Researcher: The target is antibiotic biosynthesis monooxygenase from Erysipelothrix: MLHKYKEIKRFEVTKDYSQIHMTNFMENSIVKGLPGFESIEMGLNSSNPDYDLVVISFTWESKEAFMNFKKSDAHLQSHKKRTPNPKILKYSATHFEVTDEWSQ

The starting antibody Fv, with heavy (HC) and light (LC) chains each numbered sequentially, is: VH: QVQLVESGGGVVRPGRSLRLSCAASGFTFSSFWMNWVRQAPGKGLEWVAYIKQNSSEKYYRDSVKGRFTISRDDSKNTLYLQMNSLRTEDTAVYYCARDVVGYDSDDDDQLGFDVWGLGTTVTVSS VL: DIVMTQSPLSLSVTPGEPASISCRSSQSLVYDDPIIFLDWYLQKPGHSPQLLIYLVSKRASGVPDRFSGSGSGTEYTLKISRVEAEDVGVYYCMQDSFLPTTFGQGTKLEIK

Modelled complex:
């Protein structure tokens, strides 16, 4: 049985940038329609007075589907010649295999 | 077979203009990002500008912004660099360099500047 | 701008001996994935630059396996396991992860 695979991206952004960041990310994401891509979700936490936290969650059908995307030329090229963005204060990402879930 | 050939260099006085050309052959020029890189006499390599496929994006090093314009004519397989208001510090050999394919997701492409021209020399002196 | 600093700037090597060239970036070249556009180029005397290594460690087509690249974060290394006469020239690292694209200042390799 294949386990789903997830990637979580976390952005701390300046207070004036969270909506712009979420809109731009969703419009520019290249994952939609790719083999084995399931969903993308975005969340916002504005409680900190100094920044907003934008969290972006990707769900893939399998680790193989995720890894095929990460190795693709389209994904590699999307990281080439980027303009640094001073509105993004911190960034981190993690990925993991989903080993258990429960829902109602 | 894959080849880039620059032309249009010369000796000019400060404040004048030159237009460099880079003729491409042996590959589908319209699909590739392209760069200009220069090298002053006795100095290292310095990136100048790049252009994506379909001219969808251009970017310049700060020292040439507003003076230089990169462009491409895909029907002629030719990359251009229009250099206005030339300064003595623009003196260099100018190379064009092929970058990545803009839309190819299935090939095992080399993701660096894998083809370079022979260079054309620009000398700006009073 | 990301400054790329090479060390050493000049290197004299006996044929058959190893060589190592380092390249340090003023900022991390990683943004949101561990994908790093860090290349190595060789410019032989009187010639245009040629691609040796891309994506930190991948050899370009036709490049001998005695050339290898490694590194992460801010520190990158080009190694030549056995230097040959044809390896003479100036080696440049280049980062292309962030605009503007920037080169190191170059490392001249000579044969003793």
């Amino acid at each position: 049985m294949l386990h789903k695979y997830k990637e979580i991206k976390r952005f701390e952004v300046t207070k004036d940038y969270s909506q712009i960041h979420m809109t731009n990310f969703m419009e520019n994401s290249i994952v939609k329609g790719l083999p084995g891509f399931e969903s993308i979700e975005m969340g916002l936490n504005s409680s900190n007075p100094d920044y907003d936290l934008v969290v972006i969650s990707f769900t893939w059908e399998s680790k193989e589907a995720f890894m095929n995307f990460k190795k693709s030329d389209a994904h590699l090229q999307s990281h080439k010649k980027r303009t640094p963005n001073p509105k993004i204060l911190k960034y981190s990402a993690t990925h993991f295999e989903v080993t258990d879930e429960w829902s109602q | 077979q894959v080849q880039l050939v620059e032309s249009g260099g010369g000796v000019v006085r400060p404040g004048r203009s030159l237009r460099l050309s880079c003729a491409a052959s042996g590959f589908t020029f319209s699909s590739f990002w392209m760069n200009w890189v220069r090298q002053a006499p006795g100095k290292g390599l310095e990136w100048v500008a790049y252009i994506k496929q379909n001219s969808s994006e251009k970017y310049y090093r700060d020292s040439v912004k507003g003076r230089f314009t990169i462009s491409r004519d895909d029907s002629k397989n030719t990359l251009y660099l229009q250099m206005n208001s030339l300064r003595t510090e623009d003196t260099a050999v100018y190379y064009c360099a092929r970058d990545v394919v803009g839309y190819d997701s299935d090939d095992d492409d080399q993701l660096g500047f894998d083809v370079w021209g022979l260079g054309t020399t620009v000398t700006v002196s009073s | 701008d990301i400054v790329m600093t090479q060390s050493p700037l000049s290197l004299s090597v006996t044929p058959g001996e190893p060589a190592s060239i380092s390249c340090r970036s003023s900022q991390s070249l990683v943004y949101d994935d561990p994908i790093i556009f860090l290349d190595w180029y060789l410019q032989k005397p009187g010639h245009s630059p040629q691609l040796l290594i891309y994506l930190v460690s991948k050899r370009a087509s036709g490049v001998p396996d005695r050339f290898s690249g490694s590194g992460s974060g801010t520190e990158y290394t080009l190694k030549i396991s056995r230097v040959e006469a044809e390896d003479v020239g100036v080696y440049y690292c280049m980062q292309d992860s962030f605009l503007p694209t920037t080169f190191g200042q170059g490392t001249k390799l000579e044969i003793k």

Modeller: The complexes are all modelled, and the binding outcomes drawn from them are predictions rather than measurements.

Researcher: Would you expect HC D104Y, in CDR-H3, to destabilise the complex?

Modeller: No, predicted stability stays about the same. Neither the aspartate nor the tyrosine keeps a steady contact with the target, so the aromatic ring seems to have nothing to pack against. The starting sequence remains the working design.

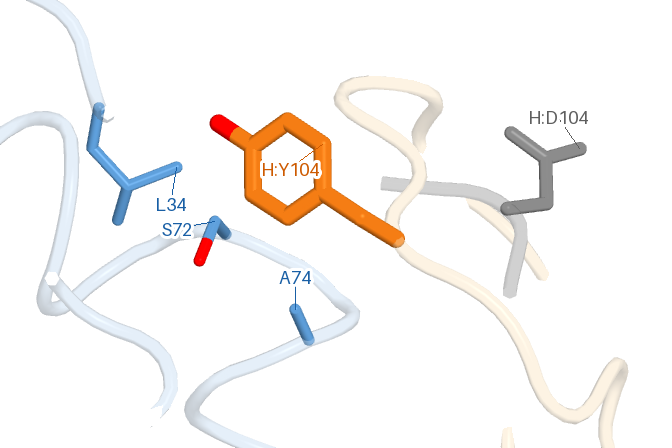
HC D104Y near target L34, S72 and A74, with the old binder laid onto the new pose, the old side chain gray, the new one orange and target residues blue. Each close-up shows one of several predicted models, with close polar atoms joined by dashes; only those that persist from model to model count as bonds in the text.

Researcher: What is your verdict on HC D109K, in the same loop: a help, a hindrance, or neither?

Modeller: Neither, by prediction, so the aspartate stays. It sits close to the like charge of target D73, while lysine finds no lasting partner. The hydrogen bonds from HC L111 to target K80 and LC D33 to target H79 also go, as does LC I35 packing against that histidine. These losses may offset any relief from repulsion.

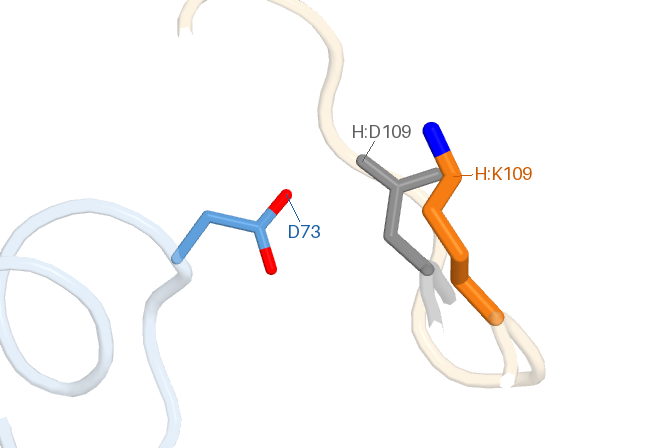
HC D109K beside target D73.

Researcher: Predict the effect of HC D99P, also in CDR-H3, on complex formation.

Modeller: Complex formation is predicted to be strongly disfavoured, and the variant is dropped. The aspartate forms salt bridges with target K80 and K81. Proline removes that charge and constrains the backbone, and either could matter. The variant cannot be placed reliably on the target, so its contacts are unknown.

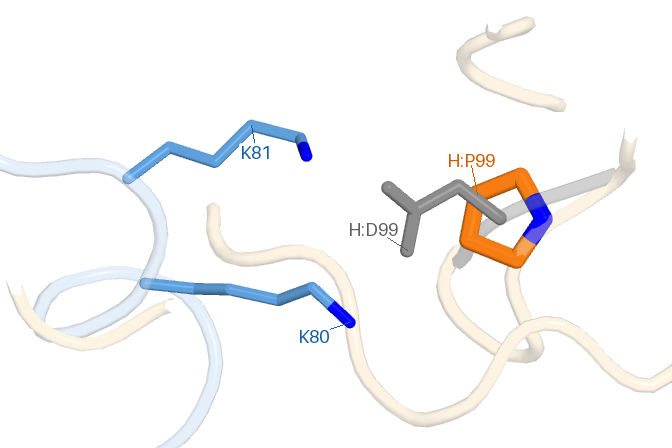
HC D99P laid onto the earlier design's pose, with target K80 and K81.

Researcher: Does LC P34D, in CDR-L1, represent an improvement in binding?

Modeller: Yes, a predicted improvement. Proline has no stable contact, whereas aspartate hydrogen-bonds to target H95. Gaining a polar partner, perhaps with a freer backbone, appears to outweigh the loss of LC I35 packing against target H79. LC P34D joins the working design.

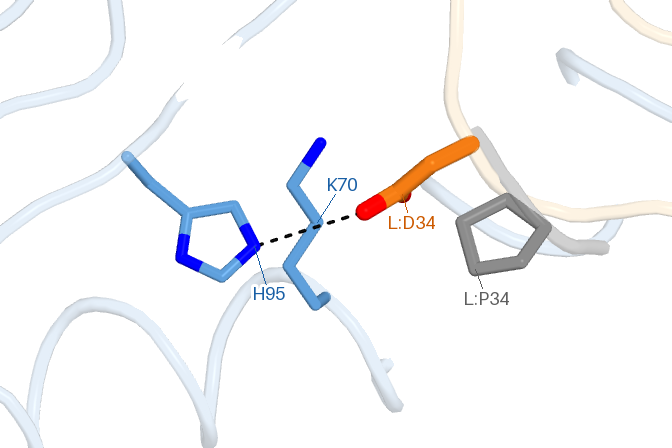
LC P34D with target K70 and H95.

Researcher: Classify LC S97T, in CDR-L3, as affinity-enhancing, affinity-reducing or neutral.

Modeller: Neutral, as modelled, and serine is retained. Both residues hydrogen-bond through their backbone to the backbone of target K81 and R82, which probably explains why an extra methyl group matters little. LC D32 stops packing against target Y91, at no evident cost.

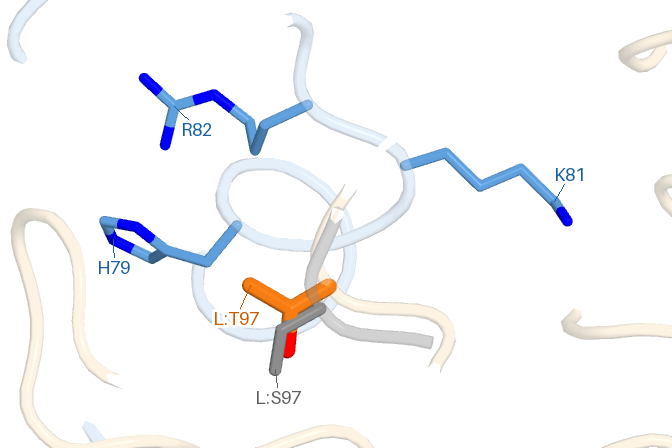
LC S97T with target H79, K81 and R82.

Researcher: Would you expect HC Y103H, in CDR-H3, to make the complex less stable?

Modeller: No, stability is expected to be much the same. Tyrosine only grazes target D73, while the histidine variant makes a backbone hydrogen bond with it. That bond apparently adds too little to matter, and the working design keeps tyrosine.

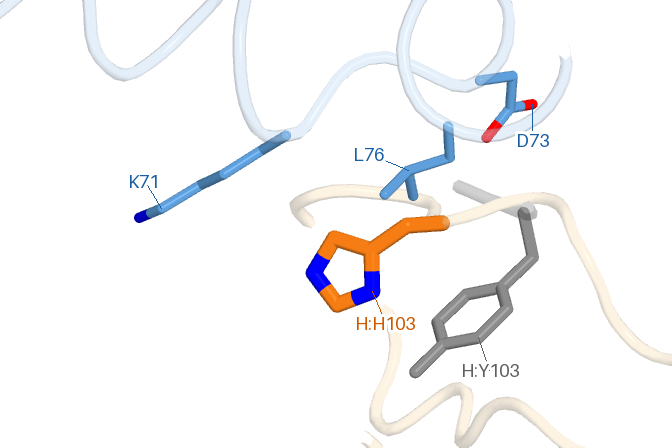
HC Y103H with target K71, D73 and L76.

Researcher: Is LC T101S, in CDR-L3, a help, a hindrance, or neither?

Modeller: Neither, really, in the predictions, so it is not carried forward. Threonine and serine both hydrogen-bond to target K81, suggesting that their shared hydroxyl is the useful part. LC Y31 gains packing against target P84 and a hydrogen bond to the backbone of target N85, without a clear benefit.

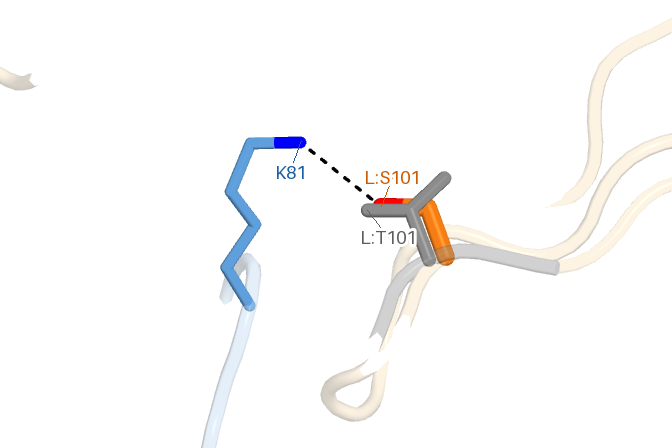
LC T101S beside target K81.

Researcher: What do you predict for complex formation with HC V100P, in CDR-H3?

Modeller: It is predicted to be largely unaffected, and valine stays. Valine just brushes target K80 and proline has no persistent contact, so there seems little to lose directly. Nearby, HC V101 gains packing against target L76, while HC D99 loses its salt bridge to target K81 but keeps the one to K80.

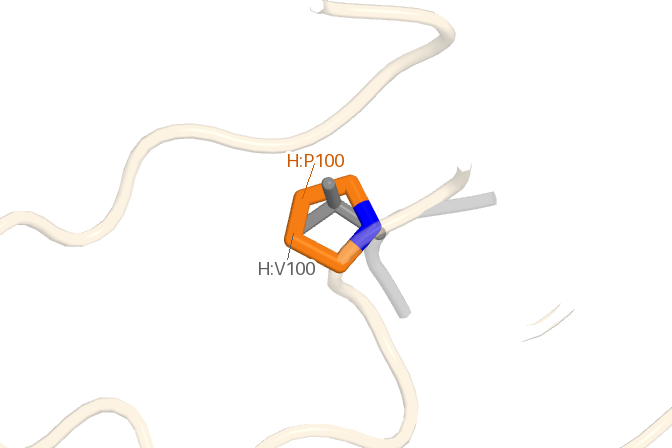
HC V100P, with no target residue close enough to draw.

Researcher: Is LC Y31E, in CDR-L1, an improvement in binding?

Modeller: Yes, computed binding improves. Tyrosine rests against target R82. Glutamate instead hydrogen-bonds to the backbone of target N85 and packs against N85 and I88, while LC D32 loses its packing against target Y91. The glutamate forms no salt bridge, so the gain plausibly comes from a better fit to this target loop. The working design now carries LC Y31E and LC P34D.

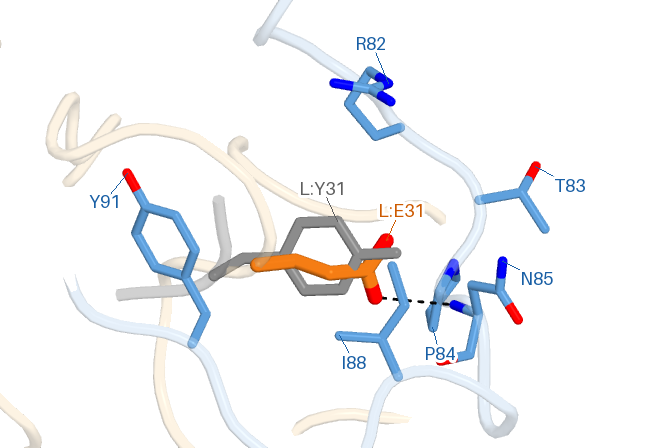
LC Y31E with target R82, T83, P84, N85, I88 and Y91.

Researcher: How would you classify LC D33W, in the same loop: affinity-enhancing, affinity-reducing or neutral?

Modeller: Strongly affinity-reducing, by prediction, so it is rejected. Although close to the like charge of target E7, the aspartate forms salt bridges with target K9 and K70, hydrogen-bonds to H75, packs against H79 and makes a backbone hydrogen bond with Y91. Tryptophan only packs against K70, and its bulky, uncharged ring probably suits this polar site poorly. LC E31 also trades target N85 and I88 for a salt bridge with R82.

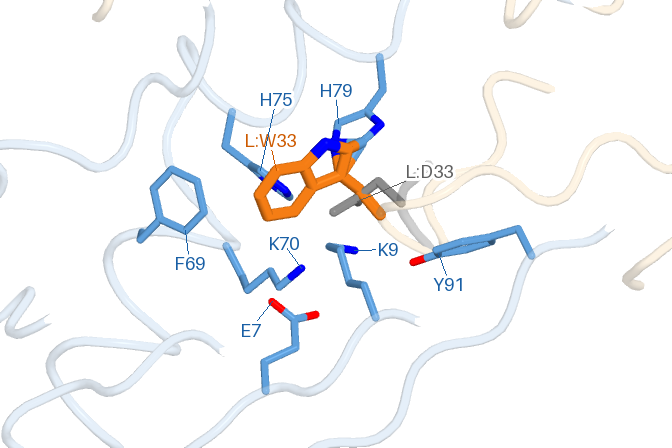
LC D33W with target E7, K9, F69, K70, H75, H79 and Y91.

Researcher: Would you expect LC D33M to destabilise the complex?

Modeller: Yes, the modelled complex is greatly destabilised, and the working design is unchanged. Methionine keeps none of the aspartate's contacts. New salt bridges from LC E31 to target R82 and LC D32 to target K9 do not compensate. Since a slimmer, flexible side chain also fails, tryptophan's bulk is unlikely to be the whole explanation.

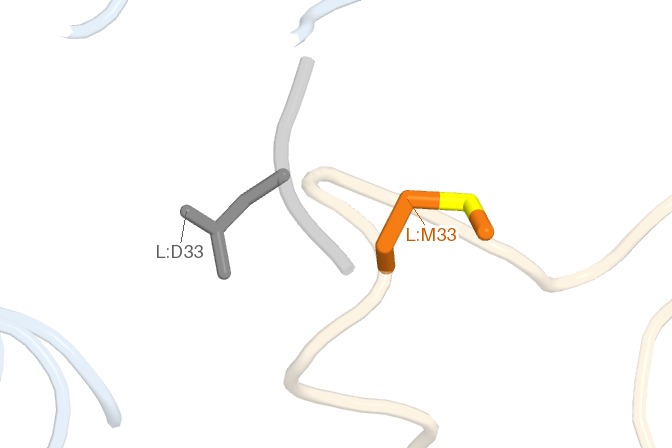
LC D33M, with the old binder laid onto the new pose and no target residue near enough to draw.

Researcher: And your verdict on LC D33T: a help, a hindrance, or neither?

Modeller: A predicted hindrance, though milder than tryptophan or methionine. Threonine still packs against target H79 but lacks the salt bridges and hydrogen bonds, and LC D32 loses its backbone hydrogen bond with target K9. A small polar residue seems to fit better than a large greasy one without replacing the charge. Aspartate stays.

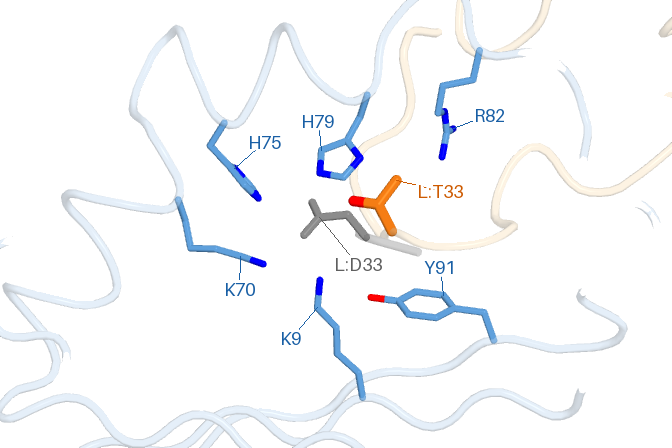
LC D33T with target K9, K70, H75, H79, R82 and Y91.

Researcher: Predict how LC F37E, in CDR-L1, affects complex formation.

Modeller: It is predicted to be heavily disfavoured, so phenylalanine is kept. The ring lies against target L76, H79 and K80. Glutamate reaches only K80, gaining a salt bridge there, while LC D96 loses its packing against that lysine. An additional charge pair probably cannot repay the loss of broad nonpolar contact.

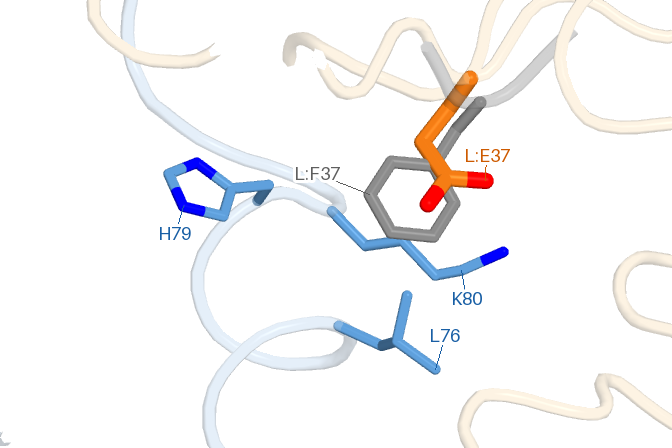
LC F37E with target L76, H79 and K80.

Researcher: Does HC D106N, in CDR-H3, improve binding?

Modeller: Yes, it is a large predicted improvement and enters the working design. Neither aspartate nor asparagine steadily touches the target, so direct contacts do not explain it. Elsewhere, HC Y103 gains a backbone hydrogen bond with target D73 and packing against L76. HC V101 loses a backbone hydrogen bond with target Q77 but packs against K80, and HC D109 no longer sits close to target D73. Removing a charge may let this acidic loop settle more favourably.

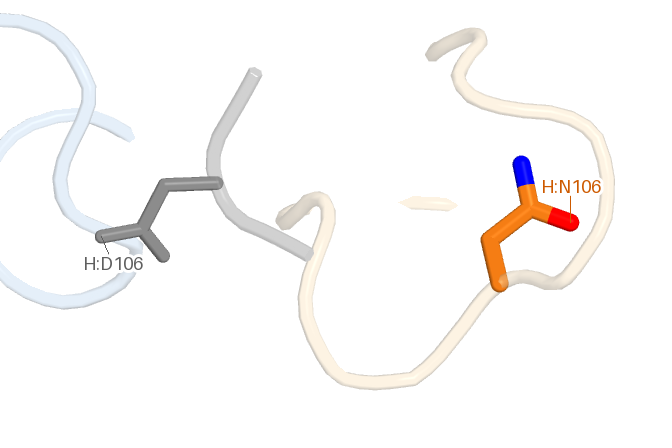
HC D106N, with the old binder laid onto the new pose and no target residue within drawing range.

Researcher: Which design is best overall?

Modeller: The one combining LC P34D, LC Y31E and HC D106N, predicted to bind far better than the start and with a confidently modelled interface: VH: QVQLVESGGGVVRPGRSLRLSCAASGFTFSSFWMNWVRQAPGKGLEWVAYIKQNSSEKYYRDSVKGRFTISRDDSKNTLYLQMNSLRTEDTAVYYCARDVVGYDSNDDDQLGFDVWGLGTTVTVSS VL: DIVMTQSPLSLSVTPGEPASISCRSSQSLVEDDDIIFLDWYLQKPGHSPQLLIYLVSKRASGVPDRFSGSGSGTEYTLKISRVEAEDVGVYYCMQDSFLPTTFGQGTKLEIK

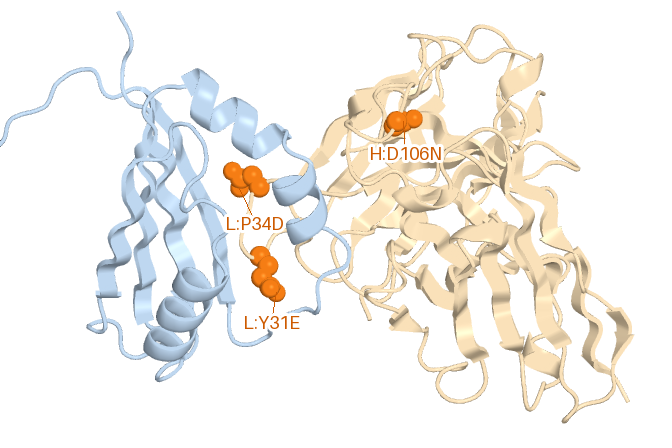
The whole final complex, with the target pale blue, the binder pale orange and the side chains that differ from the start as orange spheres.

Researcher: What does this target want from a binder?

Modeller: The predictions favour acidic side chains facing its basic ones: HC D99 and LC D96 at target K80 and K81, LC D33 at target K9 and K70, and LC D32 at target R82. Aromatic residues pack around the K80 and K81 pair, including LC F37 and the untested HC W33 and HC Y50. CDR-L3 adds backbone hydrogen bonds, with serine or threonine tolerated at LC 97 and LC 101.

They also favour glutamate at LC 31 against target P84, N85 and I88, neutral asparagine at HC 106, and aspartate at LC 34, although its bond to target H95 is not among the final contacts. They argue against proline at HC 99, uncharged replacements at LC 33, and trading the LC F37 ring for an acid, even when that creates a salt bridge.